Nanobody design against a PRD domain-containing protein

A single arginine stands at the chosen site on this PRD domain-containing protein from the Bacillus cereus group, among helical surfaces and an acidic loop. The binder was a 125-residue nanobody, with binding loops CDR1, CDR2 and CDR3. All structures and outcomes here are model predictions, untested by experiment.

Target sequence: MIQEKLVVLRDSNTIDESVYGYAQATISLLKNNNIIKEDDEADGFITHLAMATERQRKGEAVDPMDSLVAEQIELDPNAKQAKQQWAEIAELSPISFHENELNFLYLHIITLLSNR

Starting nanobody: DVQLVESGGGLVQPGGSLRLSCAASGRTFSLLGMGWFRQAPGKEREFVVAITPGGKTYDAVSLEGRFTISRDNAKNTVYLQINSLRPEDTAVYYCASILSLSSSSFATPLAYDYWGQGTLVTVSS

Structure prediction before any mutation:
Amino acid sequence: MIQEKLVVLRDSNTIDESVYGYAQATISLLKNNNIIKEDDEADGFITHLAMATERQRKGEAVDPMDSLVAEQIELDPNAKQAKQQWAEIAELSPISFHENELNFLYLHIITLLSNR
Amino acid sequence: DVQLVESGGGLVQPGGSLRLSCAASGRTFSLLGMGWFRQAPGKEREFVVAITPGGKTYDAVSLEGRFTISRDNAKNTVYLQINSLRPEDTAVYYCASILSLSSSSFATPLAYDYWGQGTLVTVSS
């Protein structure tokens, strides 16, 4: 359950309060955009987003996505919508994301869109 | 949804070796990061090894390289090779999948999306 997971992540200091708030705002945005109806539909994406945002806060690097996987993202029929949705989500963020994070975020949003 | 089924567990002697398998179904396996965790009786689930879709690996430093992960995308299967087995390696071993893998997420069980039911490895003297 994503709400219980976010509480555990915050309470264990795996993510801080600002990252917790960003994750919650993103859930609300996805519901307002009719991308999801229930919070738990976005469990995987929101978990990834929270961890990625915390990486930026800590200055931690992430390796770039495998080039074959990145190529599959560009060919996905939901790729354009996923990038548009990401632009809205990124506007909510208190911190900028390293470019190596983007394809992973797109992949999660593509997965979310295709499960509808 | 992804379904994961572990196999290959059993009883082994100290110093021996064992190879575990994890068969994946449901989603395109080639896009998944995969990890192995273990849980000994009365202990929390602990990270063992993980592998990205492209084959980059992460491993628990405390396990001193005795655990090797590999993947076969044609068979939708990930493997765990366990060498120089010790009694403390006795645990249920779990396969898990994640859409992304990074230095801050690979060791965190809550970051993994799907889990198998586990396979028991018993190392007895």
């Amino acid at each position: 359950m994503i709400q219980e997971k976010l509480v555990v992540l915050r309470d264990s200091n795996t993510i801080d309060e600002s990252v917790y708030g960003y994750a919650q705002a993103t859930i609300s945005l996805l519901k307002n955009n009719n991308i999801i109806k229930e919070d738990d539909e976005a469990d995987g994406f929101i978990t990834h987003l929270a961890m990625a945002t915390e990486r930026q806060r800590k200055g931690e690097a992430v390796d770039p996505m495998d080039s074959l996987v990145a190529e599959q993202i560009e060919l996905d029929p939901n790729a354009k919508q996923a990038k548009q949705q990401w632009a809205e989500i990124a506007e909510l963020s208190p911190i900028s994301f390293h470019e190596n994070e983007l394809n992973f975020l797109y992949l999660h949003i593509i997965t979310l869109l295709s499960n509808r | 949804d992804v379904q994961l089924v572990e196999s290959g567990g059993g009883l082994v002697q100290p110093g021996g070796s064992l190879r575990l398998s994890c068969a994946a179904s449901g989603r395109t396996f080639s896009l998944l990061g995969m990890g192995w965790f273990r849980q000994a009786p009365g202990k929390e689930r602990e990270f063992v090894v993980a592998i990205t879709p492209g084959g980059k690996t992460y491993d628990a430093v405390s396990l001193e390289g005795r655990f090797t992960i590999s993947r076969d995308n044609a068979k939708n299967t990930v493997y765990l090779q366990i060498n120089s087995l010790r009694p403390e390696d006795t645990a249920v071993y779990y396969c898990a999948s994640i859409l992304s893998l990074s230095s801050s997420s690979f060791a965190t069980p809550l970051a993994y999306d799907y889990w198998g039911q586990g396979t028991l490895v018993t190392v007895s003297s």

Numbering is sequential along each chain. Every step mutated the parent, meaning the best design so far. The starting nanobody could not be placed reliably on the target.

Step 1. The Ser104Gln variant was predicted to bind less tightly than the parent and was dropped. A longer polar side chain in CDR3 left the binding pose unresolved, so no contacts could explain the decline.

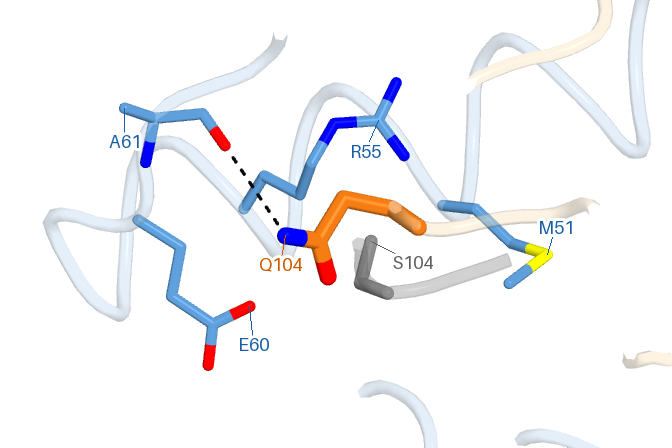
Ser104Gln near target Met51, Arg55, Glu60 and Ala61, with the old side chain gray, the new one orange and target residues blue. Here and below, any dashes link polar atoms that lie close in one sampled model; the description keeps to bonds found in a majority of the models.

Step 2. With Ser102Pro, the binder ranked far above the parent in the predictions and replaced it. A credible pose emerged, with this CDR3 proline resting against target His48 and Phe104. Proline offers a nonpolar surface to those rings and restricts the backbone, either of which may have helped settle the loop.

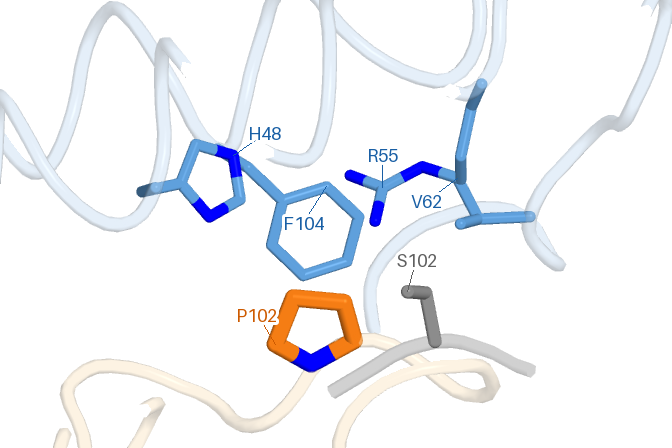
Ser102Pro with target His48, Arg55, Val62 and Phe104.

Step 3. As for Phe106Asp, the binder was expected to bind better, and the mutation was kept. The CDR3 phenylalanine had no lasting partner, whereas aspartate formed a salt bridge with target Arg55, a plausible source of the gain. Binder Ser103 traded its contacts with target Asp63 for Arg55, binder Leu110 reached target Val8, and binder Thr52 lost its hydrogen bond to target Asp66.

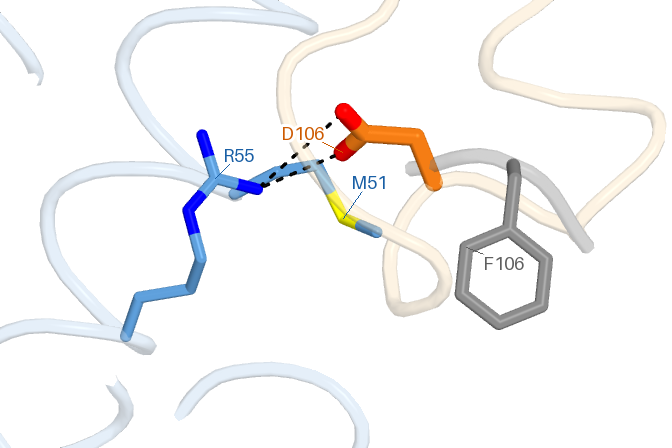
Phe106Asp with target Met51 and Arg55, the old binder overlaid on the new pose.

Step 4. Ser30Asn + Pro102Asn seemed to help modelled binding, and both were carried forward. In CDR1, residue 30 only grazed target Val69 and Gln72 before and after. Asn102 gave up the contact with target His48, stayed against Phe104, hydrogen-bonded to Arg55 and Glu101, and made a backbone-to-backbone bond with Asp63. Binder Tyr58 gained a hydrogen bond to target Asp63, and binder Ser100 to target His48 and His108, while the Val8 contact lapsed. This richer polar network may explain the gain, though neither mutation was tried alone.

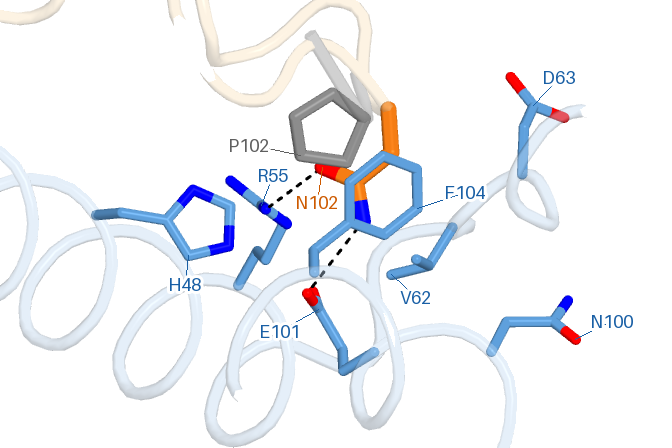
Pro102Asn with target His48, Arg55, Asp63, Glu101 and Phe104.

Step 5. Gly54His weakened predicted binding and was set aside. The CDR2 glycine had hydrogen-bonded through its backbone to target Asp66, but histidine merely leaned against that residue. Contacts from binder Pro53 to target Val69 and binder Ala111 to target Met51 also vanished, suggesting that the added bulk displaced the binder.

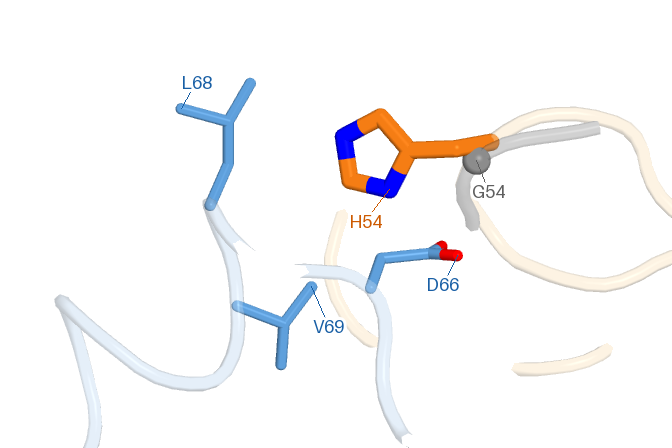
Gly54His with target Asp66, Leu68 and Val69.

Step 6. Ser103Asn + Asp106Ser left computed binding about unchanged, so the parent stayed. In CDR3, residue 103 moved from target Arg55 to Val62 and Asp63, hydrogen-bonding to the backbone of Ala61 and Asp63. The salt bridge from residue 106 disappeared, as did the hydrogen bonds of binder Asn102, but binder Ser104 now bonded to target Arg55. The new polar contacts apparently offset the old.

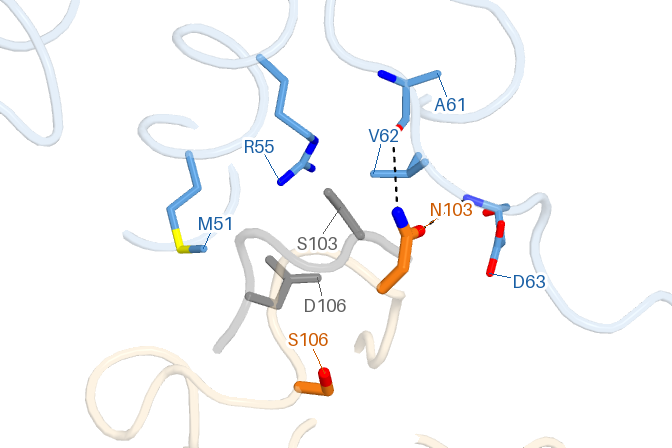
Ser103Asn + Asp106Ser with target Met51, Arg55, Ala61, Val62 and Asp63.

Step 7. The Asn102Tyr + Leu110Ala variant was predicted to bind far less tightly than the parent and was discarded. No dependable pose remained. Asn102 had lain in a polar network, and CDR3 Leu110 had touched target Lys5 and Leu9, with a backbone hydrogen bond to Lys5. Tyrosine may have crowded the first spot, or alanine underfilled the second; the effects could not be separated.

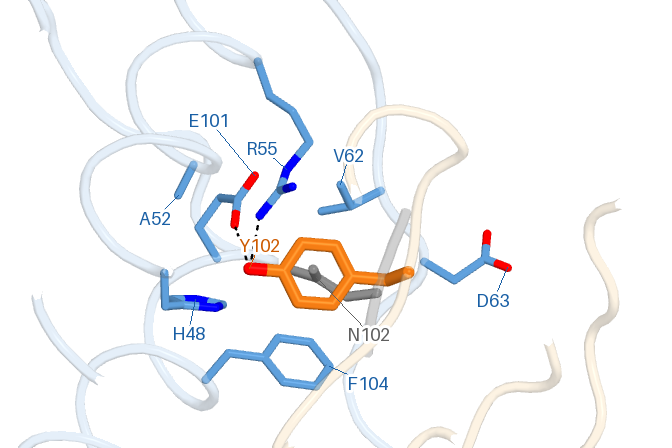
Asn102Tyr with target His48, Arg55, Asp63, Glu101 and Phe104.

Step 8. With Leu31Trp + Ser100Asp, the binder fell far below the parent in the predictions, and neither mutation was kept. The CDR1 leucine had touched target Val69; tryptophan also reached Leu107 and hydrogen-bonded to Gln72. In CDR3, Asp100 lay against target His48, Phe104 and His108 but lost serine's hydrogen bond to His108. Burying a carboxylate among those rings, or accommodating tryptophan, may have cost more than the extra contact returned.

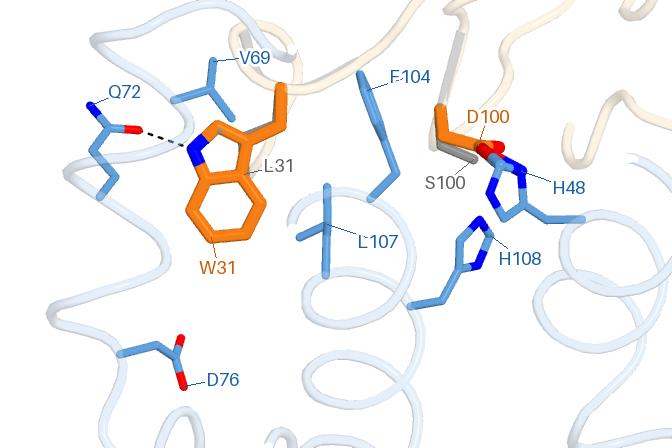
Leu31Trp + Ser100Asp with target His48, Val69, Gln72, Phe104, Leu107 and His108.

Step 9. As for Leu31Phe + Asn102Ser, the binder was expected to bind worse, and the parent stood. Phenylalanine kept the contact with target Val69 and added Gln72. Serine preserved asparagine's interactions with target Arg55, Asp63 and Phe104 but no longer bonded to Glu101. This pair alone could not show which mutation was responsible.

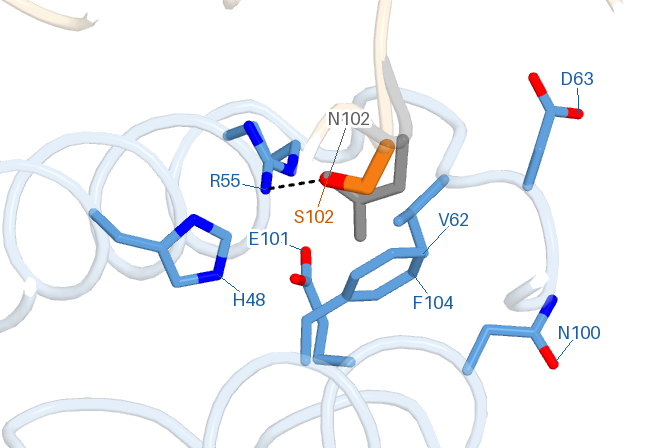
Asn102Ser with target His48, Arg55, Asp63, Glu101 and Phe104.

Step 10. Thr52Asn + Ser100Thr seemed to hurt modelled binding and was not adopted. Thr100 retained the hydrogen bonds to both target histidines and added close contact with His108. In CDR2, Thr52 had brushed target Asp66, while asparagine found no stable partner. Binder Pro53, Gly54 and Ala111 lost their holds on target Val69, Asp66 and Met51, respectively. The losses pointed toward a disturbed CDR2, without proving it.

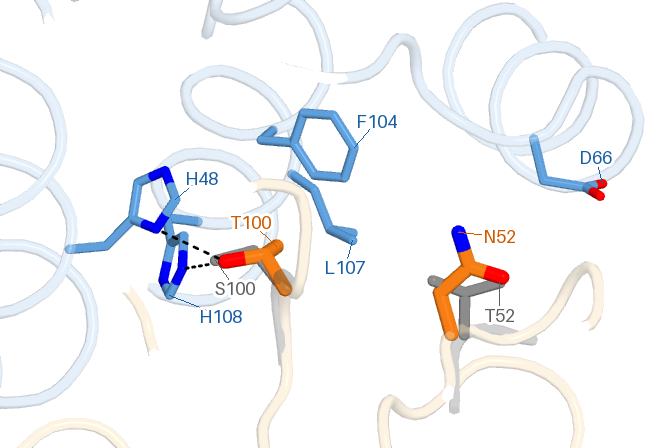
Thr52Asn + Ser100Thr with target His48, Asp66, Phe104, Leu107 and His108.

Step 11. Asn102Ser alone weakened predicted binding and was dropped. Serine again kept the contacts with target Arg55, Asp63 and Phe104 and missed Glu101, while binder Leu110 regained target Val8. The lost bond was not necessarily the cause. Still, the decline in step 9 could be explained without blaming Leu31Phe.

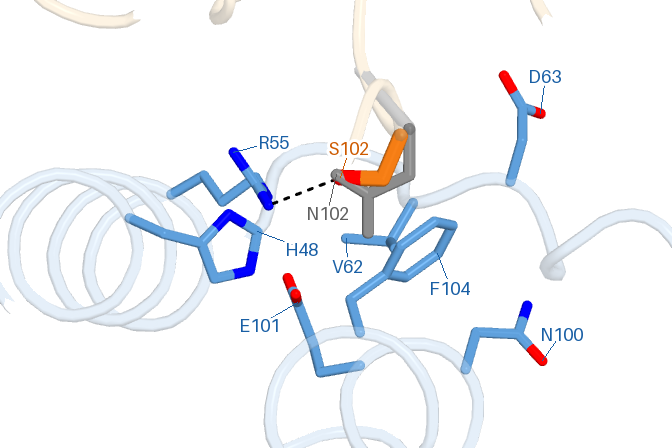
Asn102Ser alone with target His48, Arg55, Asp63, Glu101 and Phe104.

Step 12. Gly54Asp + Asp113Glu lowered computed affinity, leaving the parent in place. Asp54 exchanged glycine's backbone hydrogen bond for a like-charge encounter with target Asp66. In CDR3, residue 113 lost a marginal contact with target Gly44. The contacts with target Val69 and Met51 that failed in step 5 failed again, suggesting that position 54 had little room for a side chain, whatever its charge.

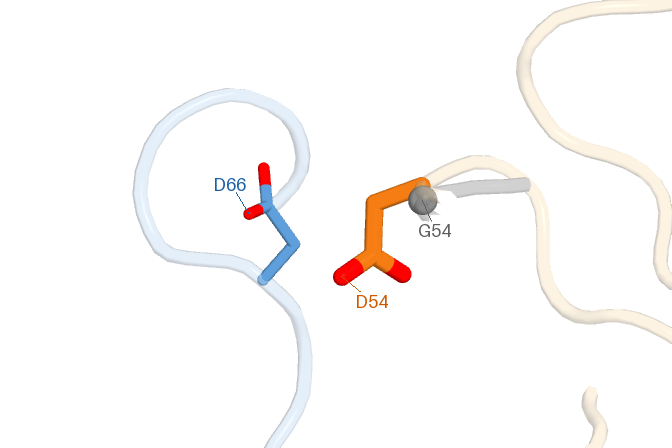
Gly54Asp with target Asp66.

Step 13. The Leu99Pro variant was predicted to bind far less tightly than the parent and was discarded. The CDR3 leucine had spanned target Leu107, His108 and Thr111, whereas proline reached only His108. Binder Ala111 left target Met51, though binder Leu110 picked up target Val8. Lost hydrophobic cover probably mattered, and proline may also have distorted the base of the loop.

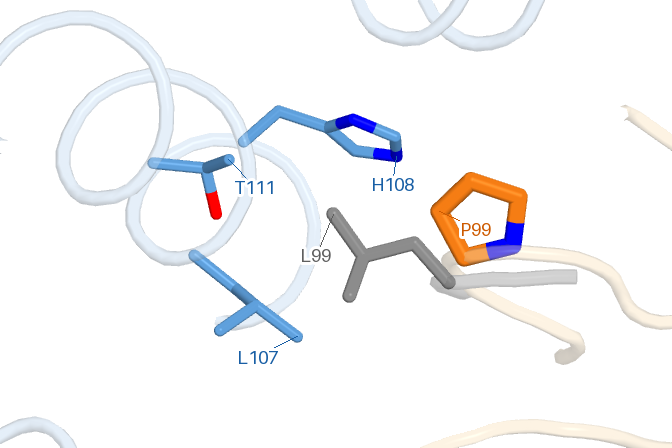
Leu99Pro with target Leu107, His108 and Thr111.

Step 14. With Asn102Gly, the binder ranked above the parent in the predictions and replaced it. Glycine kept only the backbone-to-backbone bond with target Asp63, shedding Arg55, Glu101 and Phe104. Those side-chain contacts were therefore dispensable, and contacts alone did not explain why glycine beat asparagine when serine had not. Glycine may allow a backbone shape that both find strained.

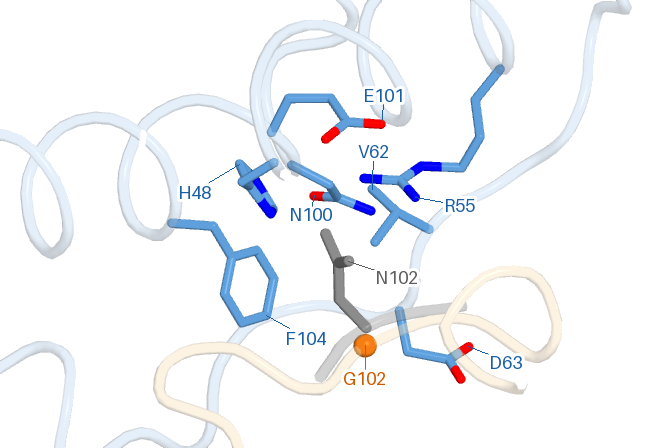
Asn102Gly with target His48, Arg55, Asp63, Glu101 and Phe104.

Step 15. As for Ser100Thr + Tyr112Phe, the binder was expected to bind better, and both were kept. Threonine preserved serine's hydrogen bonds to target His48 and His108 and extended its packing from Phe104 to Leu107 and His108. In CDR3, residue 112 made no consistent target contact in either form. Threonine's added methyl was a plausible contributor, but it was never isolated, and the same mutation had been part of the losing pair in step 10.

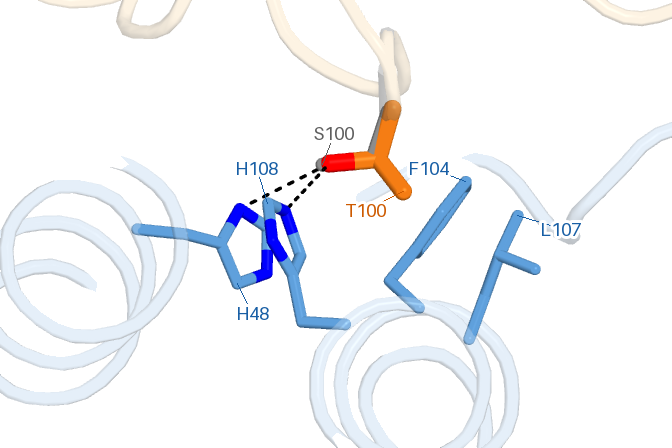
Ser100Thr with target His48, Phe104, Leu107 and His108.

The best design carried Ser30Asn + Ser100Thr + Ser102Gly + Phe106Asp + Tyr112Phe. It had a confidently modelled interface and was predicted to bind far better than the start.

Final nanobody: DVQLVESGGGLVQPGGSLRLSCAASGRTFNLLGMGWFRQAPGKEREFVVAITPGGKTYDAVSLEGRFTISRDNAKNTVYLQINSLRPEDTAVYYCASILTLGSSSDATPLAFDYWGQGTLVTVSS

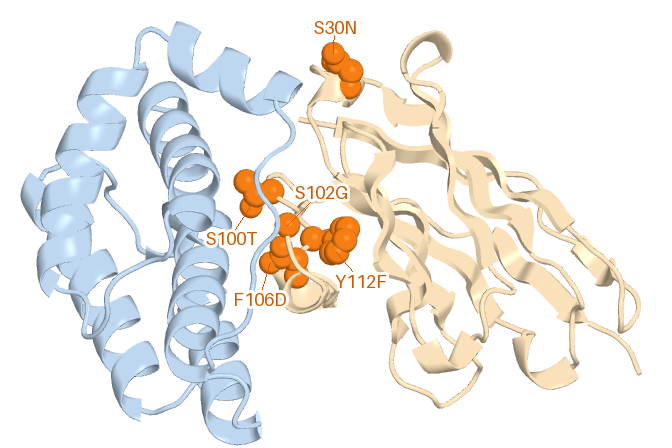
The final complex, with the target pale blue, the binder pale orange and side chains that differ from the start as orange spheres.

The predictions favor a CDR3 with leucine at 99 covering target Leu107, His108 and Thr111, and a small hydroxyl side chain at 100 bridging target His48 and His108. Glycine did best at 102, its backbone bonded to target Asp63. Target Arg55 suited acidic or hydroxyl partners, here binder Asp106 and Ser105, with Ser103 alongside. Binder Thr108 and Ala111 covered target Met51, and binder Leu110 met target Lys5 and Leu9.

In CDR2, the predictions favor keeping Thr52 and Gly54 to hydrogen-bond with target Asp66, Pro53 against target Val69, and Lys56 and Tyr58 as charged and polar partners for target Asp63. In CDR1, leucine at 31 sufficed to cover target Leu68, Val69 and Gln72. The predictions argue against side chains at binder position 54, proline at 99 and serine at 102. Aromatics at 31 or 102, asparagine at 52, aspartate at 100 and alanine at 110 also warrant caution, though each lost only in combination.